# Shaping a minibinder against S-adenosylmethionine tRNA ribosyltransferase

The surface that this binder covers on bacterial S-adenosylmethionine tRNA ribosyltransferase is made of two helical stretches and nearby loops, including the end of the chain. It mixes hydrophobic side chains with acidic and basic ones. The binder is a helical protein of 92 residues.

Target sequence: MKIDDSMITRAIFALLSQRANDDSICPSDVARVLSADEALWRALMPDIRRVAACLAEADVLRITQGELTLPPNAIGSGPIRLRRGRLMR

Starting binder: SEEEIEEKIAEELLEELAKEMSPEEVEKFRKNKDKLKELYRDVRRLIKKGIKNIELVAAALTFSLFLEVLGEAHEDVAEKLAKKVIKLAKKN

Co-folded model of the target and the binder:
């Protein structure tokens, strides 16, 4: 199974486009869209977090923890939410 | 001038879209030519800022634009257009 960064990005956009502009998703929401197999989608989590950070650096996404917006280079390993960024239409 | 460059860029992008899309779809982008120019400006600015993986980011921005203008993704076309935008942004 070869899920690449482009597939992850499209899944993020598909999920966010289905929601109100101020809503959020979590990385596991993205992972479960990409694979129904729990072992496989859990294995995707590091790649999803890395892609989300890349998009957040470009203001395409915004990454939050509670009410705090996290710097893209310091999202750590704790729970996060993915939100529309300034450049996402 | 920058305005002349952006106008030429928008026309090149419309020509690229015409190769892949119906005349009706291309007309929607023609009516939104300013958004094509904005995509170019955003990608150019991000290249100058040194954003990692500009190909992924430009594809994401182009994908977002397609959803806004057309209401649908046209994933392969969006990726092709994003590559063209990057090429033009690096050239100017």
């Amino acid at each position: 199974m070869k899920i690449d960064d482009s597939m992850i990005t499209r899944a993020i956009f598909a999920l966010l486009s289905q929601r109100a502009n101020d809503d959020s998703i979590c990385p596991s929401d993205v992972a479960r869209v990409l694979s129904a197999d729990e072992a496989l989608w859990r294995a995707l989590m590091p790649d999803i977090r890395r892609v989300a950070a890349c998009l957040a650096e470009a203001d395409v996404l915004r990454i939050t923890q509670g009410e705090l917006t996290l710097p893209p280079n310091a999202i750590g390993s704790g729970p996060i939410r993915l939100r529309r960024g300034r450049l996402m239409r | 001038s920058e305005e002349e460059i952006e106008e030429k860029i928008a026309e090149e992008l419309l020509e690229e879209l015409a190769k892949e899309m119906s005349p009706e779809e291309v007309e929607k982008f023609r009516k939104n030519k300013d958004k094509l120019k904005e995509l170019y400006r955003d990608v150019r600015r991000l290249i100058k800022k040194g954003i990692k993986n500009i190909e992924l980011v430009a594809a994401a921005l182009t994908f977002s634009l397609f959803l806004e203008v057309l209401g649908e993704a046209h994933e392969d076309v969006a990726e092709k257009l994003a590559k063209k935008v990057i090429k033009l942004a690096k050239k100017n």

Binder helix 4 supplies the middle of the starting interface: its L56 lies against target D5, V57 against target A58, and L61 against target V60 and L87. Binder A60, F63 and S64 gather around target F13. At the edges, binder E38, D42 and E68 form salt bridges with target R89, and binder E79 forms one with target R10.

Each step makes one substitution in the current lead, the best binder so far, and is judged against it. Every gain, loss and neutral result below is estimated by computation, as is every structure, and none is measured.

## The edges at target R10 and R89

Step 1 makes E79→S, and the modelled interface is about as good as before. On binder helix 5, the glutamate hydrogen-bonds to target S6 and pairs with target R10, whereas the shorter serine keeps no lasting contact. These polar interactions may be worth little because water competes for them.

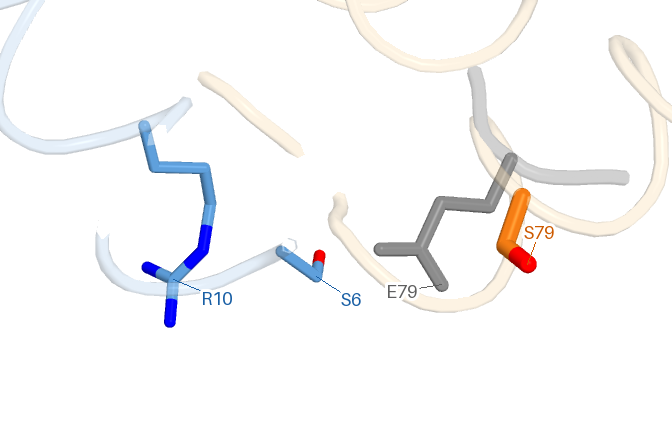
Binder E79→S beside target S6 and R10, with the old side chain in gray, the new one in orange and target residues in blue. Dashes in these pictures mark polar contacts in a single prediction; only those that persist from model to model count as bonds in the text.

In step 2, D42→Y is computed to be neutral. This helix 3 position trades its salt bridge with target R89 for packing against target L87. Binder S64 also shifts, meeting target M88 while leaving target F13 and the backbone of R89. The gains and losses plausibly cancel.

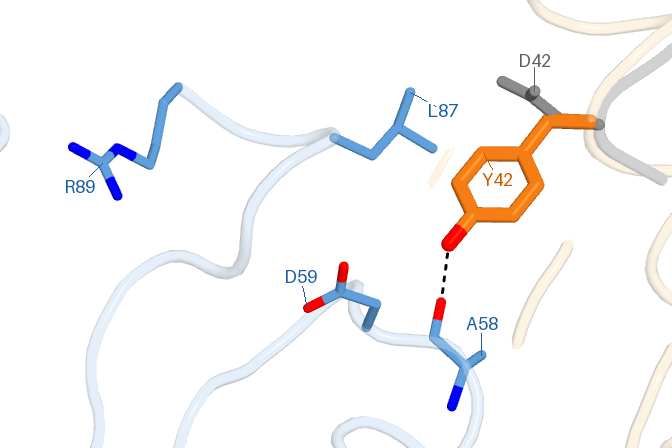
Binder D42→Y with target A58, D59, L87 and R89.

## Binder helix 4 and its neighbors

Step 3, N53→T, leaves the binder about as likely to bind, by the model. The loop asparagine only grazes target D5, while threonine rests against target C54. Its methyl group suits a cysteine neighbor, but the contact brings no evident advantage.

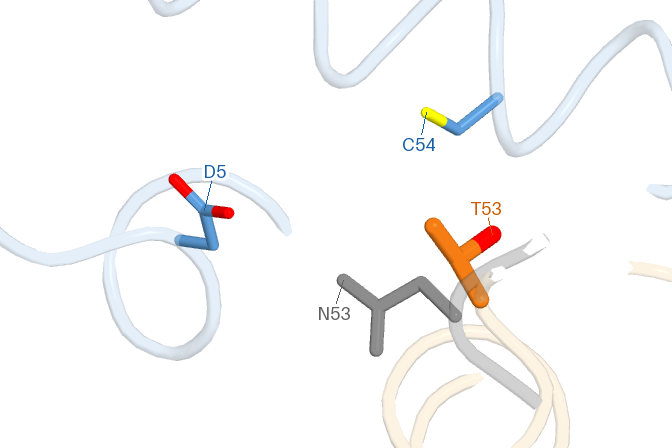
Binder N53→T with target D5 and C54.

With L65→I in step 4, the modelled interface holds steady. The leucine on helix 4 has only a marginal contact with target R89, and isoleucine has no persistent one. Binder S64 again loses its hydrogen bond to the backbone of target R89, which suggests that this bond is dispensable.

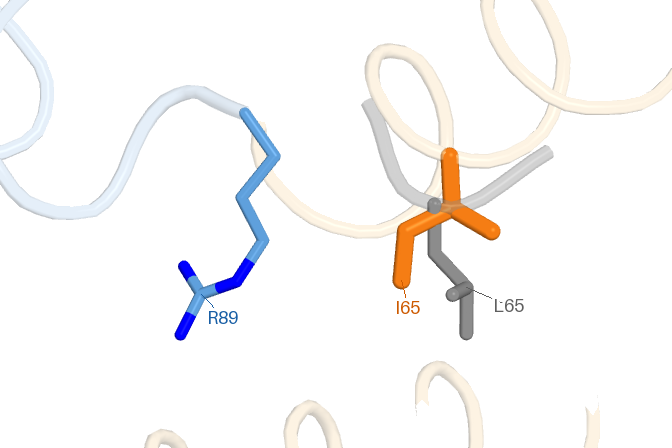
Binder L65→I near target R89.

Step 5 introduces L46→N, with no appreciable computed effect. Both side chains reach from helix 3 to target A58, so this contact tolerates a polar residue. Binder D42 gains packing with target L87, and binder K49 a hydrogen bond to the backbone of target E57, without net benefit.

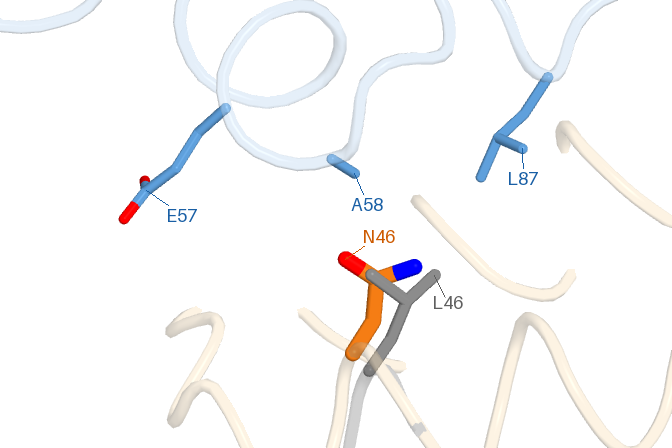
Binder L46→N with target E57, A58 and L87.

N53→D, in step 6, is computed to be neutral. Where asparagine brushes target D5, aspartate sets one negative charge near another. Repulsion might be expected, but a loop open to water may soften it. The starting binder is still the current lead.

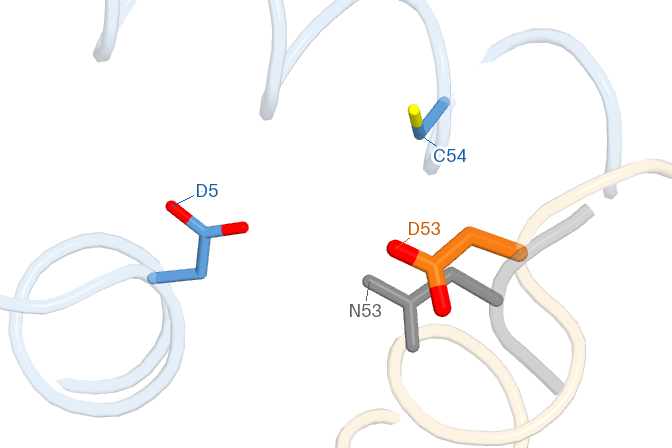
Binder N53→D with target D5 and C54.

Step 7 makes L56→F, and the modelled interface deteriorates. Leucine lies against target D5; phenylalanine keeps that contact and extends to target V51, C54 and L55. Elsewhere, binder K49 gains a salt bridge with target D59, and binder E38 loses its bridge with target R89. The ring may be bulky enough to change how helix 4 sits, so touching more hydrophobic surface need not mean a better fit.

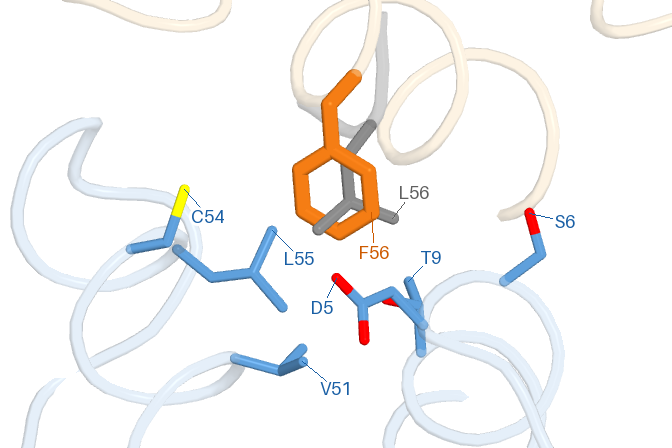
Binder L56→F among target D5, S6, T9, V51, C54 and L55.

Step 8 makes L67→F, and the modelled interface improves. Near the far end of helix 4, leucine hardly reaches target S17, while phenylalanine packs against target F13 and S17. Binder D76 gains a salt bridge with target R10, and binder S64 leaves target F13. A broad ring probably fills space that leucine leaves open beside the target's own aromatic side chain. This design becomes the current lead.

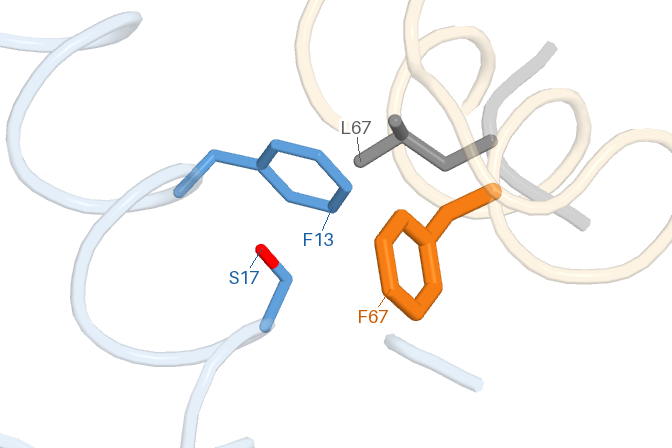
Binder L67→F with target F13 and S17.

## Around the charges of the target helices

In step 9, E75→I is computed to be unfavorable. The helix 5 glutamate both packs against target R10 and forms a salt bridge with it, and isoleucine retains only the packing. The bridge from binder D76 to that arginine also disappears. In this lead, the likely cost is the loss of charge pairing with no new contact in return.

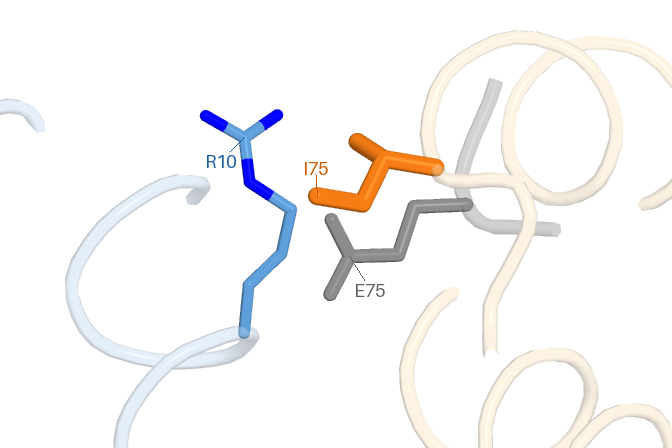
Binder E75→I beside target R10.

L56→K, in step 10, makes the binder far less likely to bind, by the model. Leucine here rests on target D5 and T9. Lysine pairs with target D5 and touches C54, but also brings its positive charge close to target R50.

Binder I51 loses target E57, binder F63 loses target F13, and binder D76 loses its bridge to target R10, although binder S64 and F67 gain target F13 and A14, respectively. Repulsion and the cost of partly burying a charge may outweigh the new salt bridge.

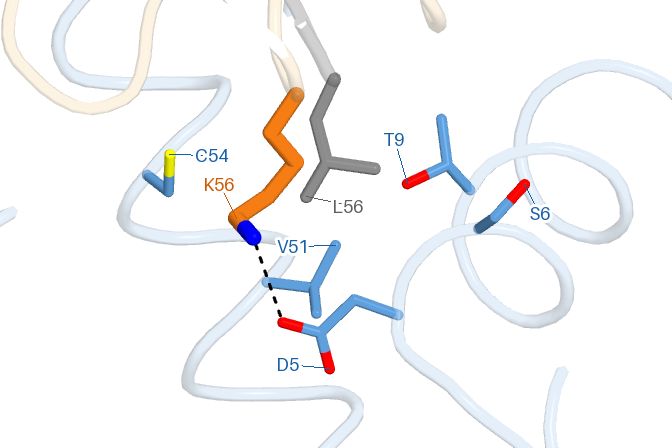
Binder L56→K among target D5, S6, T9, V51 and C54.

The modelled interface deteriorates with I51→E in step 11. The loop isoleucine covers target E57 and A58, while glutamate merely skims A58. Binder L46 also leaves target A58, and binder F63 and D76 lose target F13 and R10, respectively. New packing of binder L56 on target L55 and binder F67 on target A14 does not compensate. A nonpolar side chain seems better suited than an acid to this already acidic patch.

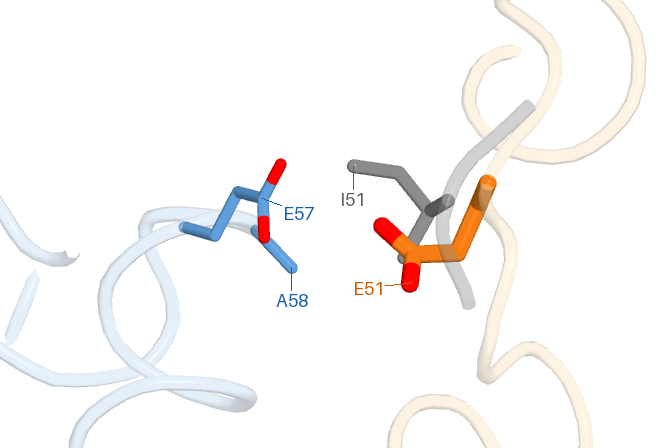
Binder I51→E with target E57 and A58.

## Positions away from the contact surface

Step 12, K91→E, is computed to make no real difference. Neither residue holds a contact with the target from the end of helix 5, which may be why the charge reversal is tolerated. Binder S64 regains target F13, but the current lead still carries only L67→F.

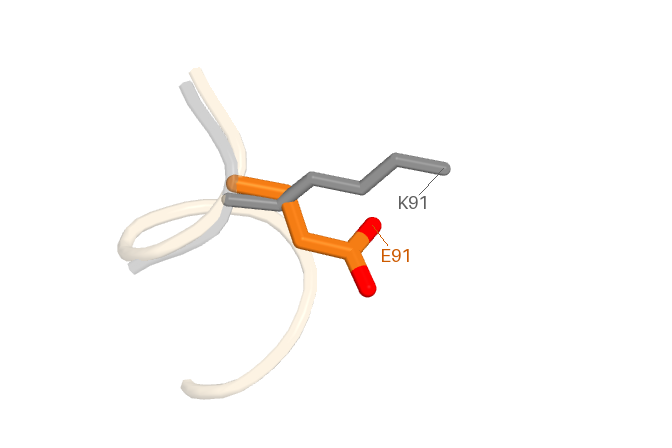
Binder K91→E, with no target residue close enough to be drawn.

Step 13, T62→I, is computed to be favorable. Neither side chain at this helix 4 position maintains contact with the target, yet its neighbors gain packing: binder L56 with target C54, binder A60 with target L55, and binder F67 with target R10. Binder F63 leaves target F13, and binder D76 and E79 lose their salt bridges to target R10.

Isoleucine is more hydrophobic than threonine and better suited to a helix, so it may settle helix 4 within the binder, though the contacts do not establish a cause. T62→I joins L67→F in the current lead.

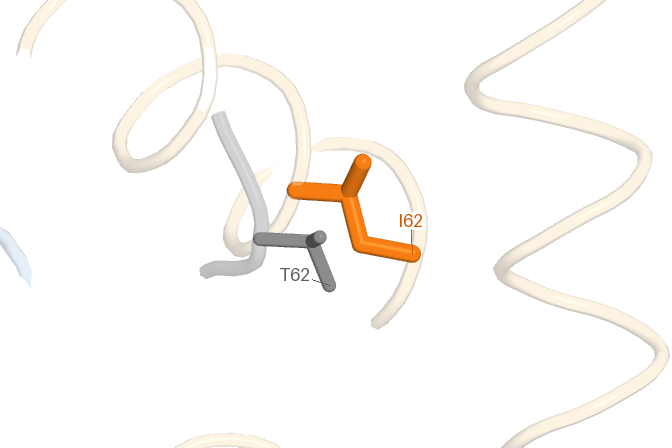
Binder T62→I, with no target residue near enough to appear.

## The face around target R10 and F13

In step 14, E75→I makes the binder more likely to bind, by the model. In the current lead, the glutamate lies against target M7 and R10 without a salt bridge. Isoleucine keeps those contacts and adds target S6. Binder N53 and L56 leave target C54, and binder E79 is no longer near the like charge of target D4.

The same substitution is unfavorable in step 9, and the two backgrounds differ only by T62→I. The likely explanation is that there is now no salt bridge to sacrifice, and more surface for a nonpolar side chain to cover. E75→I is carried forward.

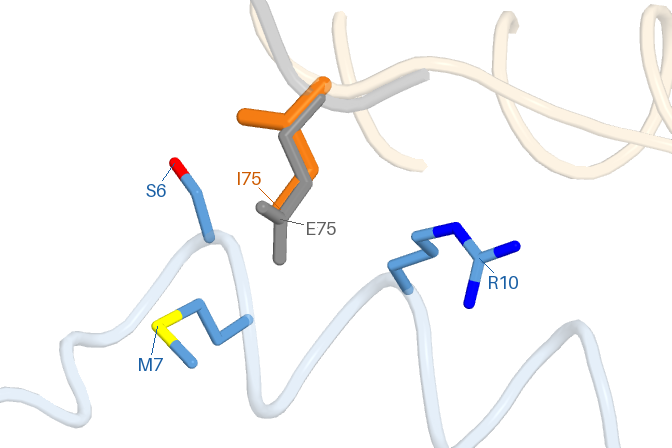
Binder E75→I with target S6, M7 and R10.

With F67→I in step 15, the modelled interface deteriorates sharply. The ring spans target R10, F13, A14 and S17, whereas isoleucine reaches only S17. Binder A73 loses its backbone hydrogen bond to target R10, and binder A60 leaves target L55. Binder F63 moves from target T9 to F13, and binder L65 gains target R89. Since leucine also does less well here, the ring's shape and reach appear to matter beyond hydrophobicity alone.

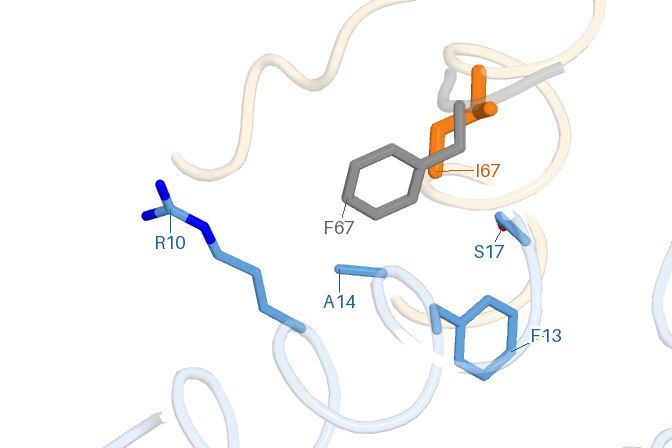
Binder F67→I with target R10, F13, A14 and S17.

Step 16 makes A73→M, which is computed to be strongly unfavorable. The loop alanine hydrogen-bonds through its backbone to target R10; methionine instead lies against target F13. Binder F63 gains target F13 and binder E79 pairs with target R10, but binder F67, A60 and L46 lose target R10, L55 and L87, respectively. The long side chain may displace the loop and disturb packing well beyond it.

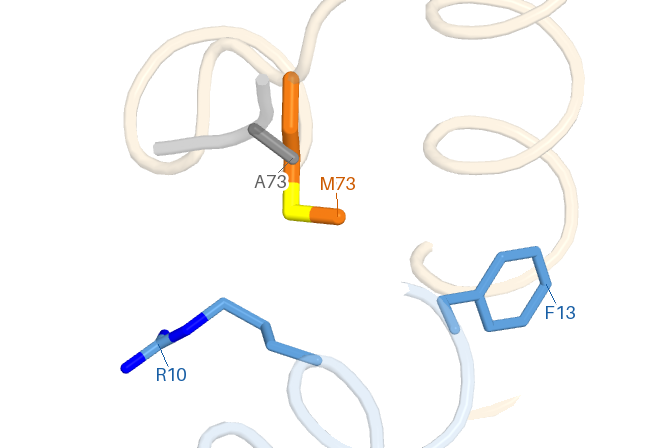
Binder A73→M with target R10 and F13.

## Outlying helix 2 and the loop beside target R10

E25→K, in step 17, leaves predicted binding essentially unchanged. Neither residue on binder helix 2 engages the target in a lasting way, and no other contacts change. As at binder position 91, a charge reversal outside the interface is tolerated.

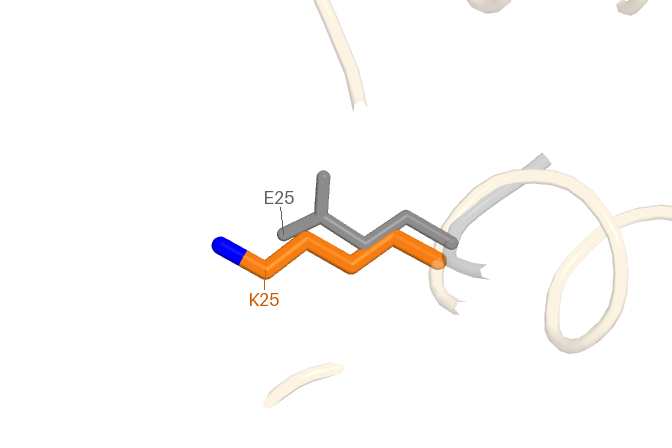
Binder E25→K, with no target residue within drawing range.

After A73→G in step 18, the binder is far less likely to bind, by the model. Glycine loses the backbone hydrogen bond to target R10 and makes no stable contact of its own. Binder L46, A60 and F63 leave target L87, L55 and T9, respectively, while binder K49, F63 and E68 gain contacts with target E57, F13 and R89. Glycine may make the loop too flexible. Together with the methionine result, this suggests that alanine positions the backbone without crowding it.

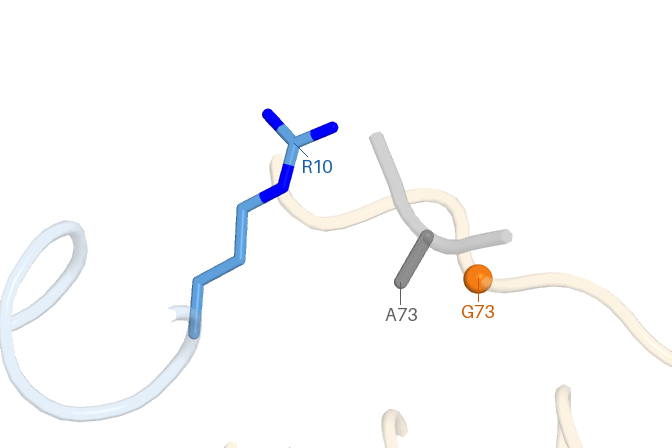
Binder A73→G near target R10.

## The interface as a whole

The best design overall is that of step 14, carrying T62→I, L67→F and E75→I. It is computed to be far more favorable than the starting binder, and its interface is predicted with confidence.

Final binder: SEEEIEEKIAEELLEELAKEMSPEEVEKFRKNKDKLKELYRDVRRLIKKGIKNIELVAAALIFSLFFEVLGEAHIDVAEKLAKKVIKLAKKN

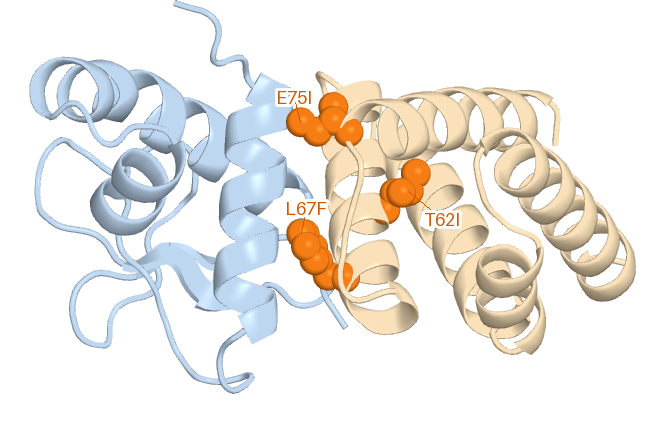
The whole final complex, with the target in pale blue, the binder in pale orange and the side chains that differ from the start as orange spheres.

The predictions favor close packing along the target helix that bears R10 and F13. This calls for an aromatic ring at binder position 67, with F63 alongside, and an alanine at 73 whose backbone can meet target R10. Isoleucine is favored at binder position 62, outside the contact surface, and also at 75 once I62 is present.

Across the rest of the site, the model prefers binder L56 against target D5 and binder I51 over target E57 and A58. Binder V57, A60 and L61 add nonpolar packing, and binder E38 pairs with target R89, though no step tests these positions. Binder positions 46 and 79 also touch the target but accept the polar replacements tried.

The predictions argue against phenylalanine or lysine at binder position 56, glutamate at 51, aliphatic replacements for the ring at 67, and methionine or glycine at 73. On this surface, they favor side chains of fitting size and shape over simply adding salt bridges.